Scientist: A tryptophan on a strand, flanked in sequence by leucine and lysine, is the landmark of this site on the molybdopterin synthase catalytic subunit from unclassified Pelagibacteraceae.

The target sequence is: MIKITKEGFSLEEEFKKIHSQKNGAYSFFLGTVRQDVNDNIDGIFLECYEDLAYNQLNKIKEDSVKKWNLSDCTIIHRIGDLRISEKIVLVIAAAPHRSDCIEACEYIIDTLKANVALWKFHIKGKEKKPVDQKKKDLDKYLSWGQIIS

The 66-residue starting minibinder is: MKEKEEKIEKSIKKRLERMLRRKFGKKLKKLEVYVKVGDGYLKIAIEVIDKNGRVYTLRAIFKLKN

The two are predicted to dock like this:
């Protein structure tokens, strides 16, 4: 299951949906909103084009199921306003053997962070400030000057 | 105000699509470009998939001047 939502989720409820006698192992990743060490933030704001982000997550799931022969895979990602300590993302990888689950879960998390198009802002009081952009990649694209200018 | 932002979004999207189609040529399998203007920011998301299934993703936020 792939889900992009503003609403919360429950680990136990999602485990019950994916649980099967055919599975020998499950690997879970839970991401939560962490306080920033350099800036005292109230939370984060996450934005995306949902169709693009859904298709990107679905491709990651399909590639992972094929590569590690997973029995099932759940990816839930929240968007919108998220306060400190709120859950952001849940990944569940299910398979007969533990190494497949663990490896797939790591791949899903790493690939999600690299490829899924989410815009992140820090919330501090009434302000939202952008976080993490790959300026170097975009500058390279835009500074190919003859194309942009 | 929304009309001007949508015009800018469409213009940037069209230019980026043209550039990316030229860059990848016959190797291009899928191209998606998303541009949003608002609240003093320009937000861009790009996904390219080539014929070998390789994925290229760019996401960026620019603060607009003036």
């Amino acid at each position: 299951m792939i889900k992009i939502t503003k609403e919360g989720f429950s680990l136990e409820e999602e485990f019950k949906k994916i649980h099967s006698q055919k599975n020998g192992a499950y690997s879970f990743f839970l991401g939560t909103v962490r306080q920033d060490v350099n800036d005292n933030i109230d939370g984060i704001f996450l934005e995306c084009y949902e169709d693009l982000a859904y298709n990107q997550l679905n491709k990651i799931k399909e590639d992972s199921v094929k590569k590690w022969n997973l029995s099932d895979c759940t990816i839930i990602h929240r968007i919108g306003d998220l306060r400190i300590s709120e859950k952001i993302v849940l990944v569940i990888a299910a398979a007969p053997h533990r190494s497949d689950c663990i490896e797939a879960c790591e791949y899903i998390i790493d690939t999600l962070k690299a490829n899924v198009a989410l815009w992140k802002f820090h919330i501090k009081g009434k302000e939202k400030k952008p976080v993490d952009q790959k300026k170097k990649d975009l500058d390279k694209y835009l500074s190919w000057g003859q194309i942009i200018s | 105000m929304k009309e001007k932002e949508e015009k800018i979004e469409k213009s940037i999207k069209k230019r980026l699509e043209r550039m990316l189609r030229r860059k990848f040529g016959k190797k291009l399998k899928k191209l998606e470009v998303y541009v949003k203007v608002g609240d003093g920011y320009l937000k861009i998301a790009i996904e390219v998939i080539d014929k070998n299934g390789r994925v290229y993703t760019l996401r960026a936020i620019f603060k607009l001047k003036n």

Colleague: Every gain, loss or tie I describe is computed rather than measured, as is every structure. The starting binder has no reliably predicted placement on the target.

Scientist: What does A45→K/R59→F do, in the binder's second and third strands?

Colleague: It ranks worse. The positive charge changes strands and an aromatic ring arrives, but the placement stays uncertain, so no contact explains the drop.

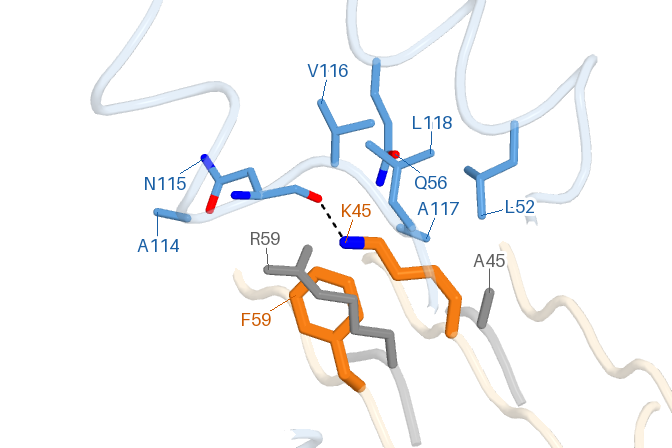
R59→F/A45→K is shown near target Q56, N115 and A117, with old side chains gray, new ones orange and target residues blue. Throughout, dashed lines are the polar contacts of just the one model drawn; the text counts only contacts that most of the models share.

Scientist: And R15→K/L16→R/M19→H/F62→N, mostly in the helix?

Colleague: Predicted binding is reduced. Three hydrophobic side chains turn polar, which may cost packing, though there is no dependable interface to inspect.

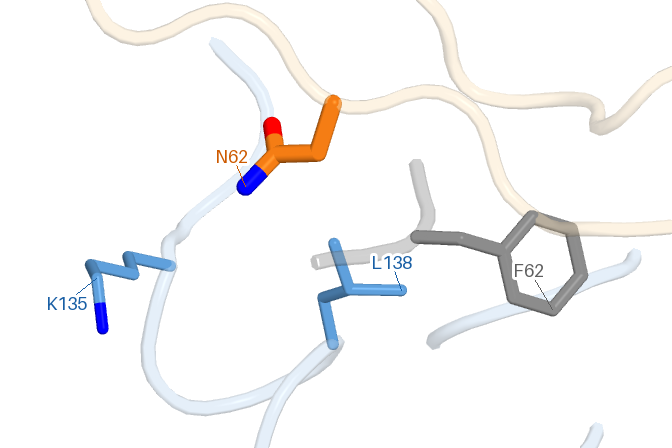
F62→N appears near target K135 and L138, with the old binder laid onto the new pose.

Scientist: What about I46→V/T57→L in the strands?

Colleague: It is inferior by the score. One side chain shrinks and the other grows and loses its hydroxyl, but without a settled complex the cause is unclear.

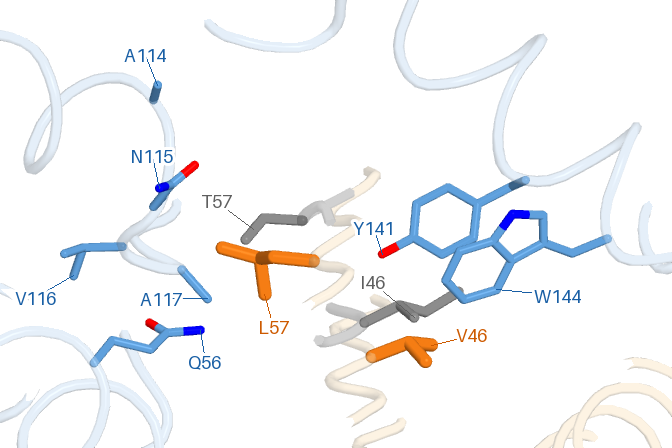
T57→L/I46→V is drawn with target N115, A117 and W144.

Scientist: How does I44→A/I61→N fare?

Colleague: The mutant is predicted to bind more weakly, again with uncertain docking. Isoleucine suits strands, so losing both might weaken the binder's sheet.

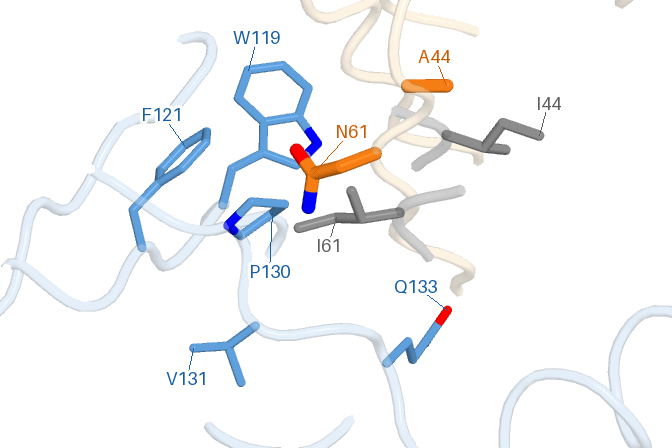
I61→N/I44→A is shown beside target W119, F121 and P130.

Scientist: And K43→M/I44→T, in the second strand?

Colleague: It ranks about the same, although a defined interface appears. Binder M43 lies against target E47, W119 and F121, and binder T44 hydrogen-bonds to target Y141. The starting design remains the incumbent, the one each new mutant is built on.

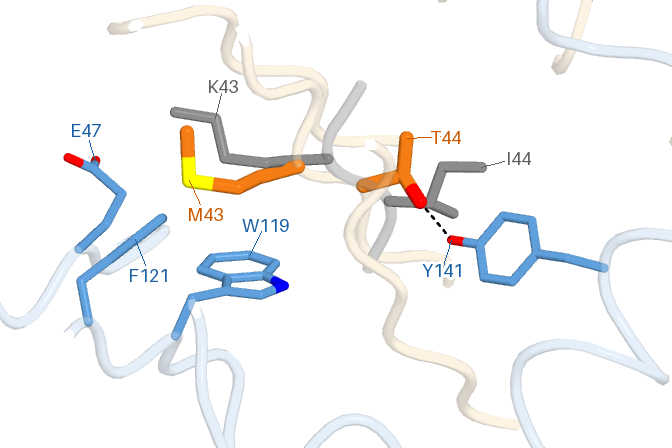
K43→M/I44→T appears with target E47, W119, F121 and Y141.

Scientist: What comes of Y41→I/K43→F/V55→E/R59→V?

Colleague: These strand replacements are predicted to be damaging. They remove two positive charges and add a negative one, but yield no trustworthy contacts to interpret.

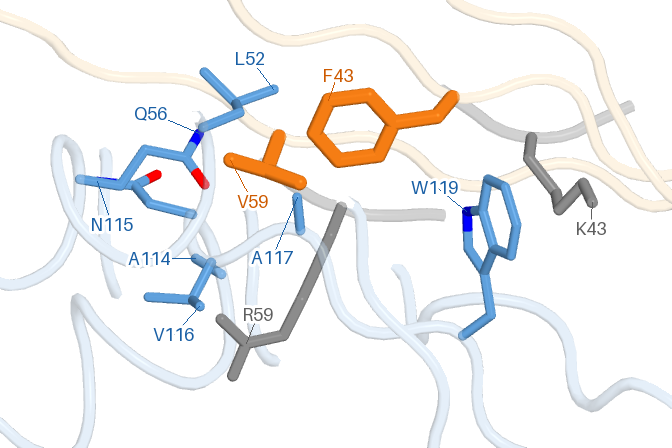
R59→V/K43→F is drawn near target N115, A117 and W119.

Scientist: How about E9→L/V55→I/A60→K?

Colleague: It ranks far better and becomes the incumbent. The binder now has a clear placement: its third-strand I55 makes backbone hydrogen bonds to target N115 and Y141, and its K60 forms a salt bridge with target D132. Binder L9, in the helix, has no consistent partner. The charge pair may help position the strand, but no single replacement can take the credit.

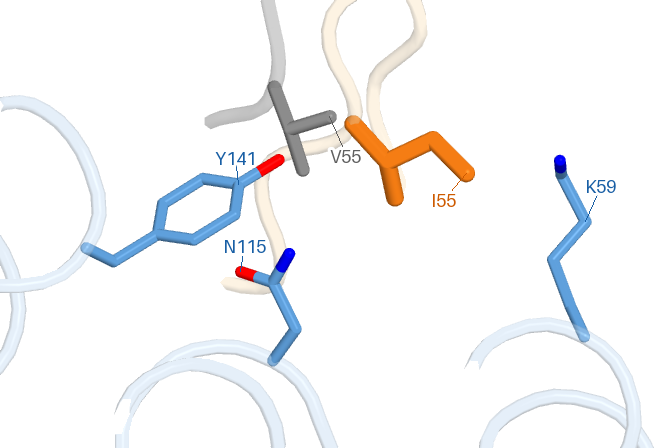
V55→I is shown near target K59, N115 and Y141, with the old binder laid onto the new pose.

Scientist: What does S11→R/T57→V do from there?

Colleague: Predicted binding is improved, and both replacements carry forward. Binder T57 hydrogen-bonds to target Q56 and the N115 backbone. Valine gives up those bonds but still rests against target N115 and A117 and keeps the backbone bond to Q133, suggesting that the hydroxyl is dispensable. Helix position 11 has no lasting contact either way. Elsewhere, binder V35 gains a backbone bond to target Y49, while bonds to target C48 and N115 disappear.

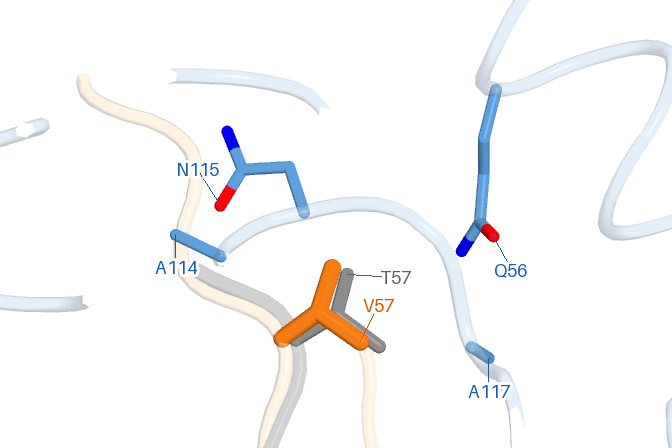
T57→V appears among target Q56, A114, N115 and A117.

Scientist: And I44→V/A45→F/E47→G/V57→L?

Colleague: That ranks far worse, and the docking becomes uncertain. In the incumbent, binder I44 and A45 meet target W119, binder E47 bonds to target Q56, and binder V57 sits against target A117. Phenylalanine and leucine may crowd this face, while glycine may loosen the strand.

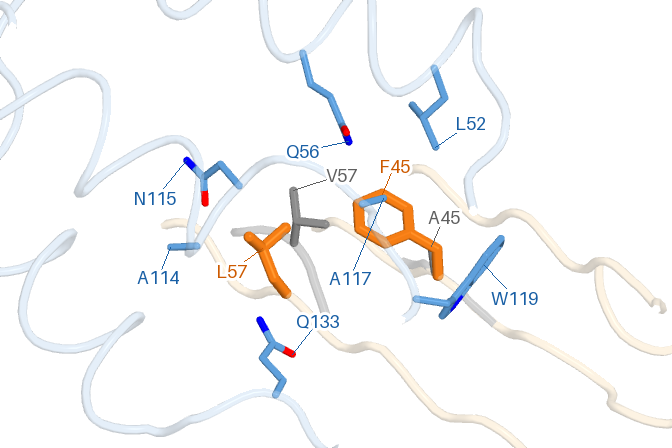
V57→L/A45→F is drawn near target N115, A117 and W119, with the mutant laid onto the earlier pose.

Scientist: What happens with K27→R/G38→S/R59→A/F62→I?

Colleague: It is predicted to bind more tightly and takes over as incumbent. Binder R59 hydrogen-bonds to the backbone of target K113, A114 and V116, whereas alanine simply touches A117. The binder shifts: its I62 reaches target W144 and I148, where phenylalanine has no steady contact, and its R15 engages target Q146 and I147. Contacts with target Y49 thin out. Binder R27 stays clear, and S38 only grazes target E47. The shift may favor the target's C-terminal region, but the replacements' shares are inseparable.

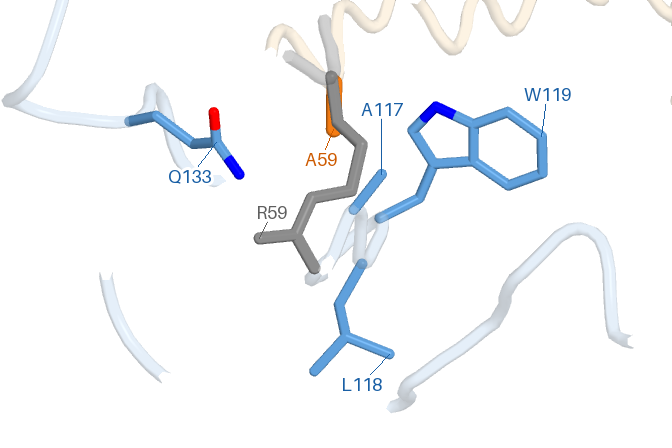
R59→A is shown near target A117, W119 and Q133, with the old binder laid onto the new pose.

Scientist: What about I12→V/I44→K?

Colleague: The mutant ranks worse. Binder K44 keeps the backbone bond to target W119 but loses isoleucine's packing against W144, a ring that may prefer a nonpolar neighbor here. In the helix, position 12 loses its faint touch on target I147, and binder R15 lets go of target Q146 and I147.

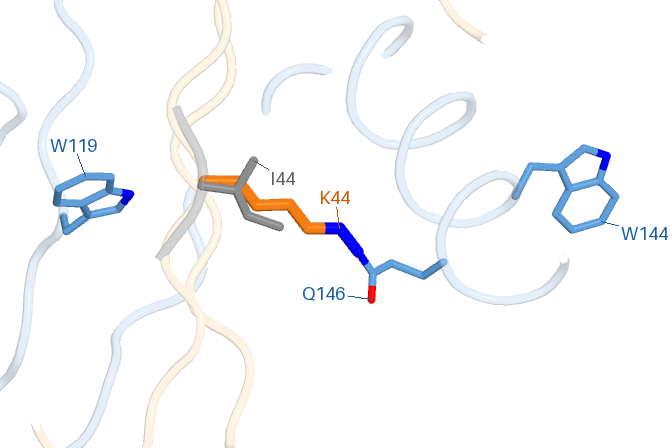
I44→K appears with target W119, W144 and Q146.

Scientist: And I44→T/A45→I?

Colleague: Predicted binding is greatly reduced, and the local contacts hardly explain it. Binder T44 still meets target W119 and W144, while binder I45 adds target A117. Elsewhere, some contacts form while others with target E47, L52 and W144 vanish, so extra bulk at 45 might displace the sheet.

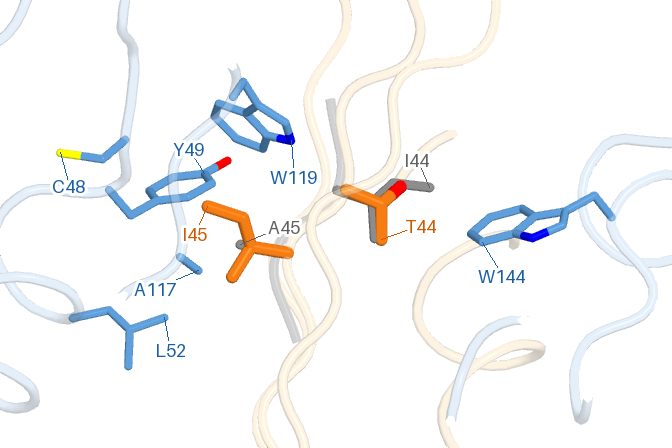
A45→I/I44→T is drawn with target A117, W119 and W144.

Scientist: How does Y41→W/V48→F do, in the second strand?

Colleague: By the score it is inferior. Tryptophan, like tyrosine, lies against target F121 and P130, but the hydrogen bond to the target K128 backbone goes, suggesting a role for the hydroxyl. Binder position 48 touches target L138 either way, though its added bulk could also matter.

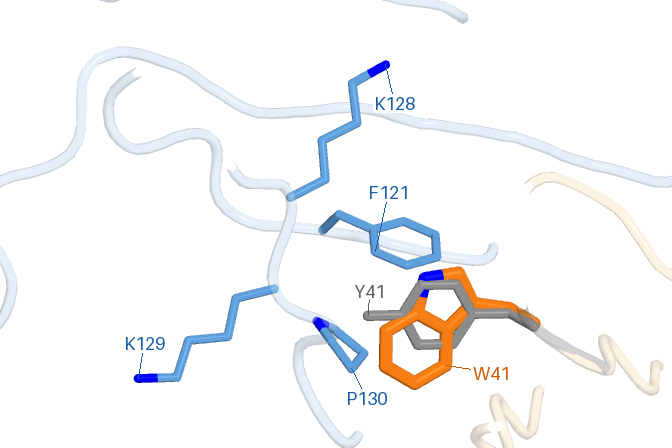
Y41→W is shown beside target F121, K128 and P130.

Scientist: And V57→K/A59→M/I62→L, along the third?

Colleague: It is predicted to be severely damaging, despite new contacts. Lysine bonds to the backbone of target K113, A114 and V116, and methionine reaches target L118, W119 and Q133. Leucine, however, keeps target I148 while losing W144. That loss, or the cost of fitting long side chains into the interface, may outweigh the gains.

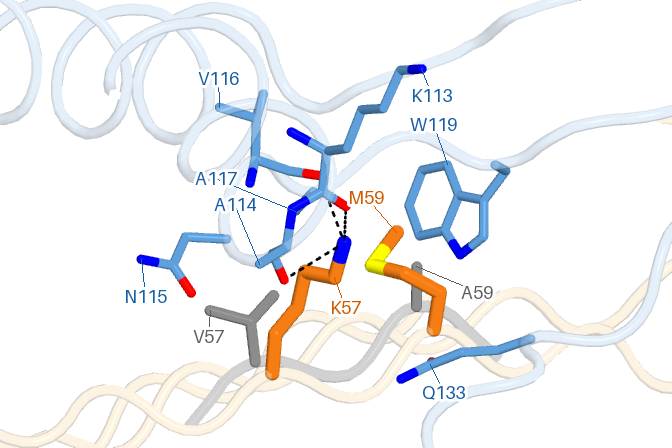
V57→K/A59→M appears with target K113, A114, V116, A117 and W119.

Scientist: What does M19→I/Y34→F do?

Colleague: Predicted binding is essentially unchanged, so the incumbent stays. In the helix, isoleucine loses target S143 but retains L142 and I147. In the first strand, phenylalanine covers target Y49 and L52 as tyrosine does, so nonpolar contact seems sufficient at both positions.

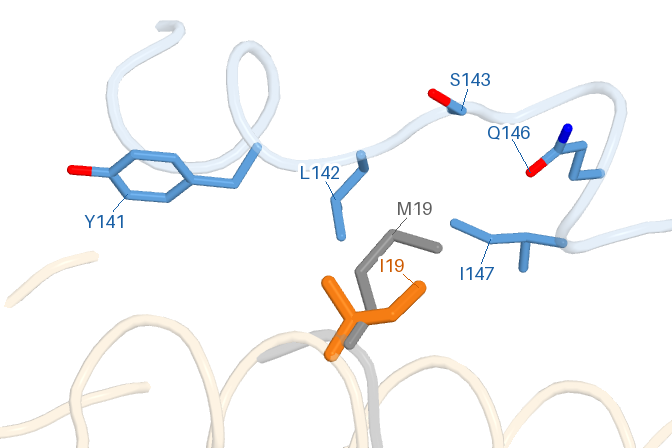
M19→I is drawn near target L142, S143 and I147.

Scientist: And R15→K/I55→V?

Colleague: The pair is predicted to be tolerated, ranking about level, and is not kept. Lysine preserves arginine's bonds to the backbone of target Q146 and S149, though not I147. Valine loses target K59 but still touches N115. Each keeps its chemical character, which probably limits the effect.

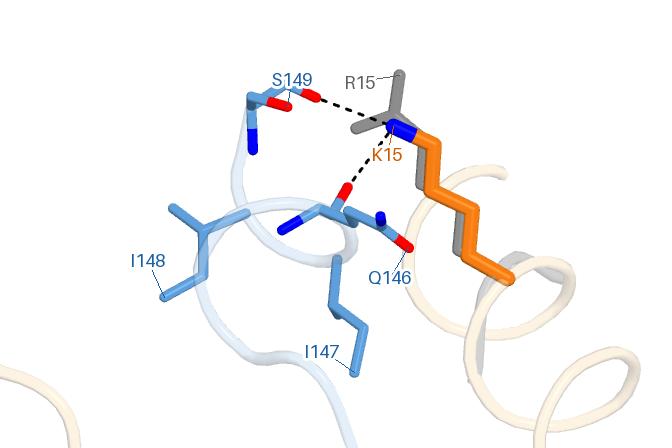
R15→K is shown with target Q146, I147 and S149.

Scientist: How about M19→Y/I46→F/E47→T/L58→Q?

Colleague: It is predicted to bind far more weakly. Binder Q58 loses leucine's contact with target W144, and binder T47 keeps the bond to target Q56 but no longer reaches L52. The new aromatic residues add contacts around target Y141 and L142, apparently without compensating. A polar amide may suit this hydrophobic patch poorly, although its effect is not isolated.

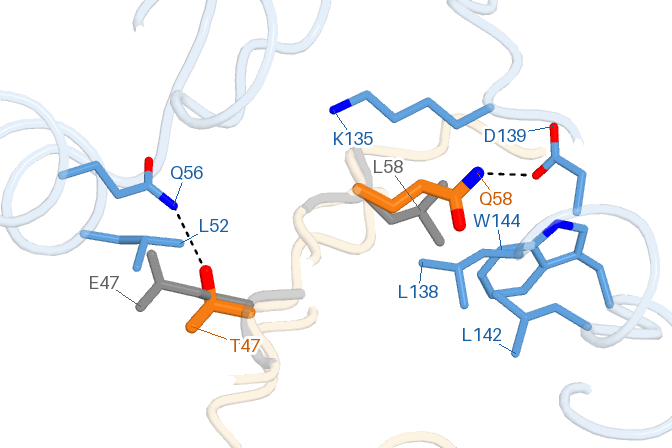
L58→Q/E47→T appears with target L52, Q56, L138 and W144.

Scientist: What comes of I46→M/E47→W/V57→H/K60→F?

Colleague: It ranks far worse, with no dependable placement. The incumbent uses these strand positions to meet target L138, Q56, A117 and W144, and its K60 now pairs with target D139. Added bulk and the lost charge are both plausible causes.

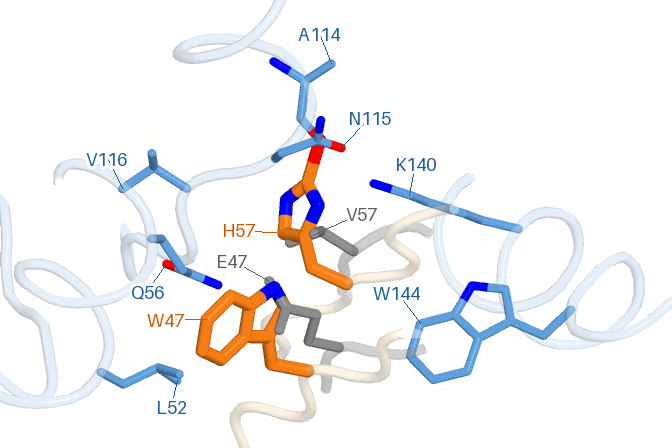
V57→H/E47→W is drawn near target L52, Q56 and N115.

Scientist: Which design comes out best overall?

Colleague: The one carrying E9→L/S11→R/K27→R/G38→S/V55→I/T57→V/R59→A/A60→K/F62→I. It ranks far better than the start and has a confidently predicted interface.

Its sequence is: MKEKEEKILKRIKKRLERMLRRKFGKRLKKLEVYVKVSDGYLKIAIEVIDKNGRIYVLAKIIKLKN

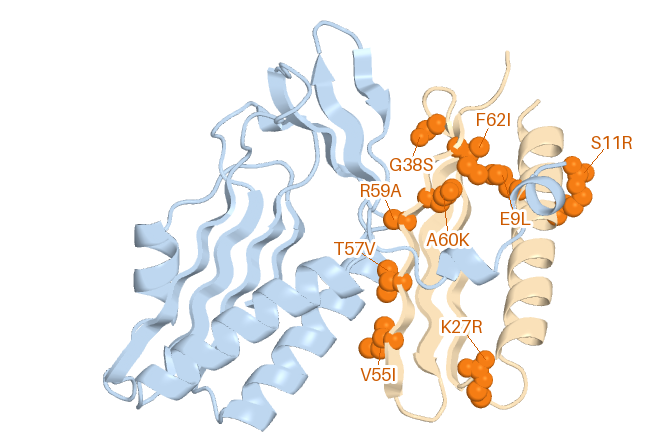
The final complex shows the target in pale blue and the binder in pale orange, with side chains that differ from the start as orange spheres.

Scientist: So what does this target want from a binder?

Colleague: The predictions favor a strand whose backbone bonds to target W119 through binder I44, with compact binder residues A45, V57 and A59 over target N115, A117 and W119. They also favor nonpolar cover for target L138, L142, W144, I147 and I148, supplied by binder L16, M19, I44, I46, L58 and I62.

Around that core, they favor tyrosine at binder 41 for the target K128 backbone, arginine or lysine at 15 for the target's C-terminal backbone, glutamate at 47 for target Q56, and lysines at 36, 43 and 60 for target E47 and D139.

They argue against bulk at binder 45, 57 and 59, and against giving up packing with target W144, even when new hydrogen bonds appear. Because the replacements come in groups, these preferences for individual positions remain inferences.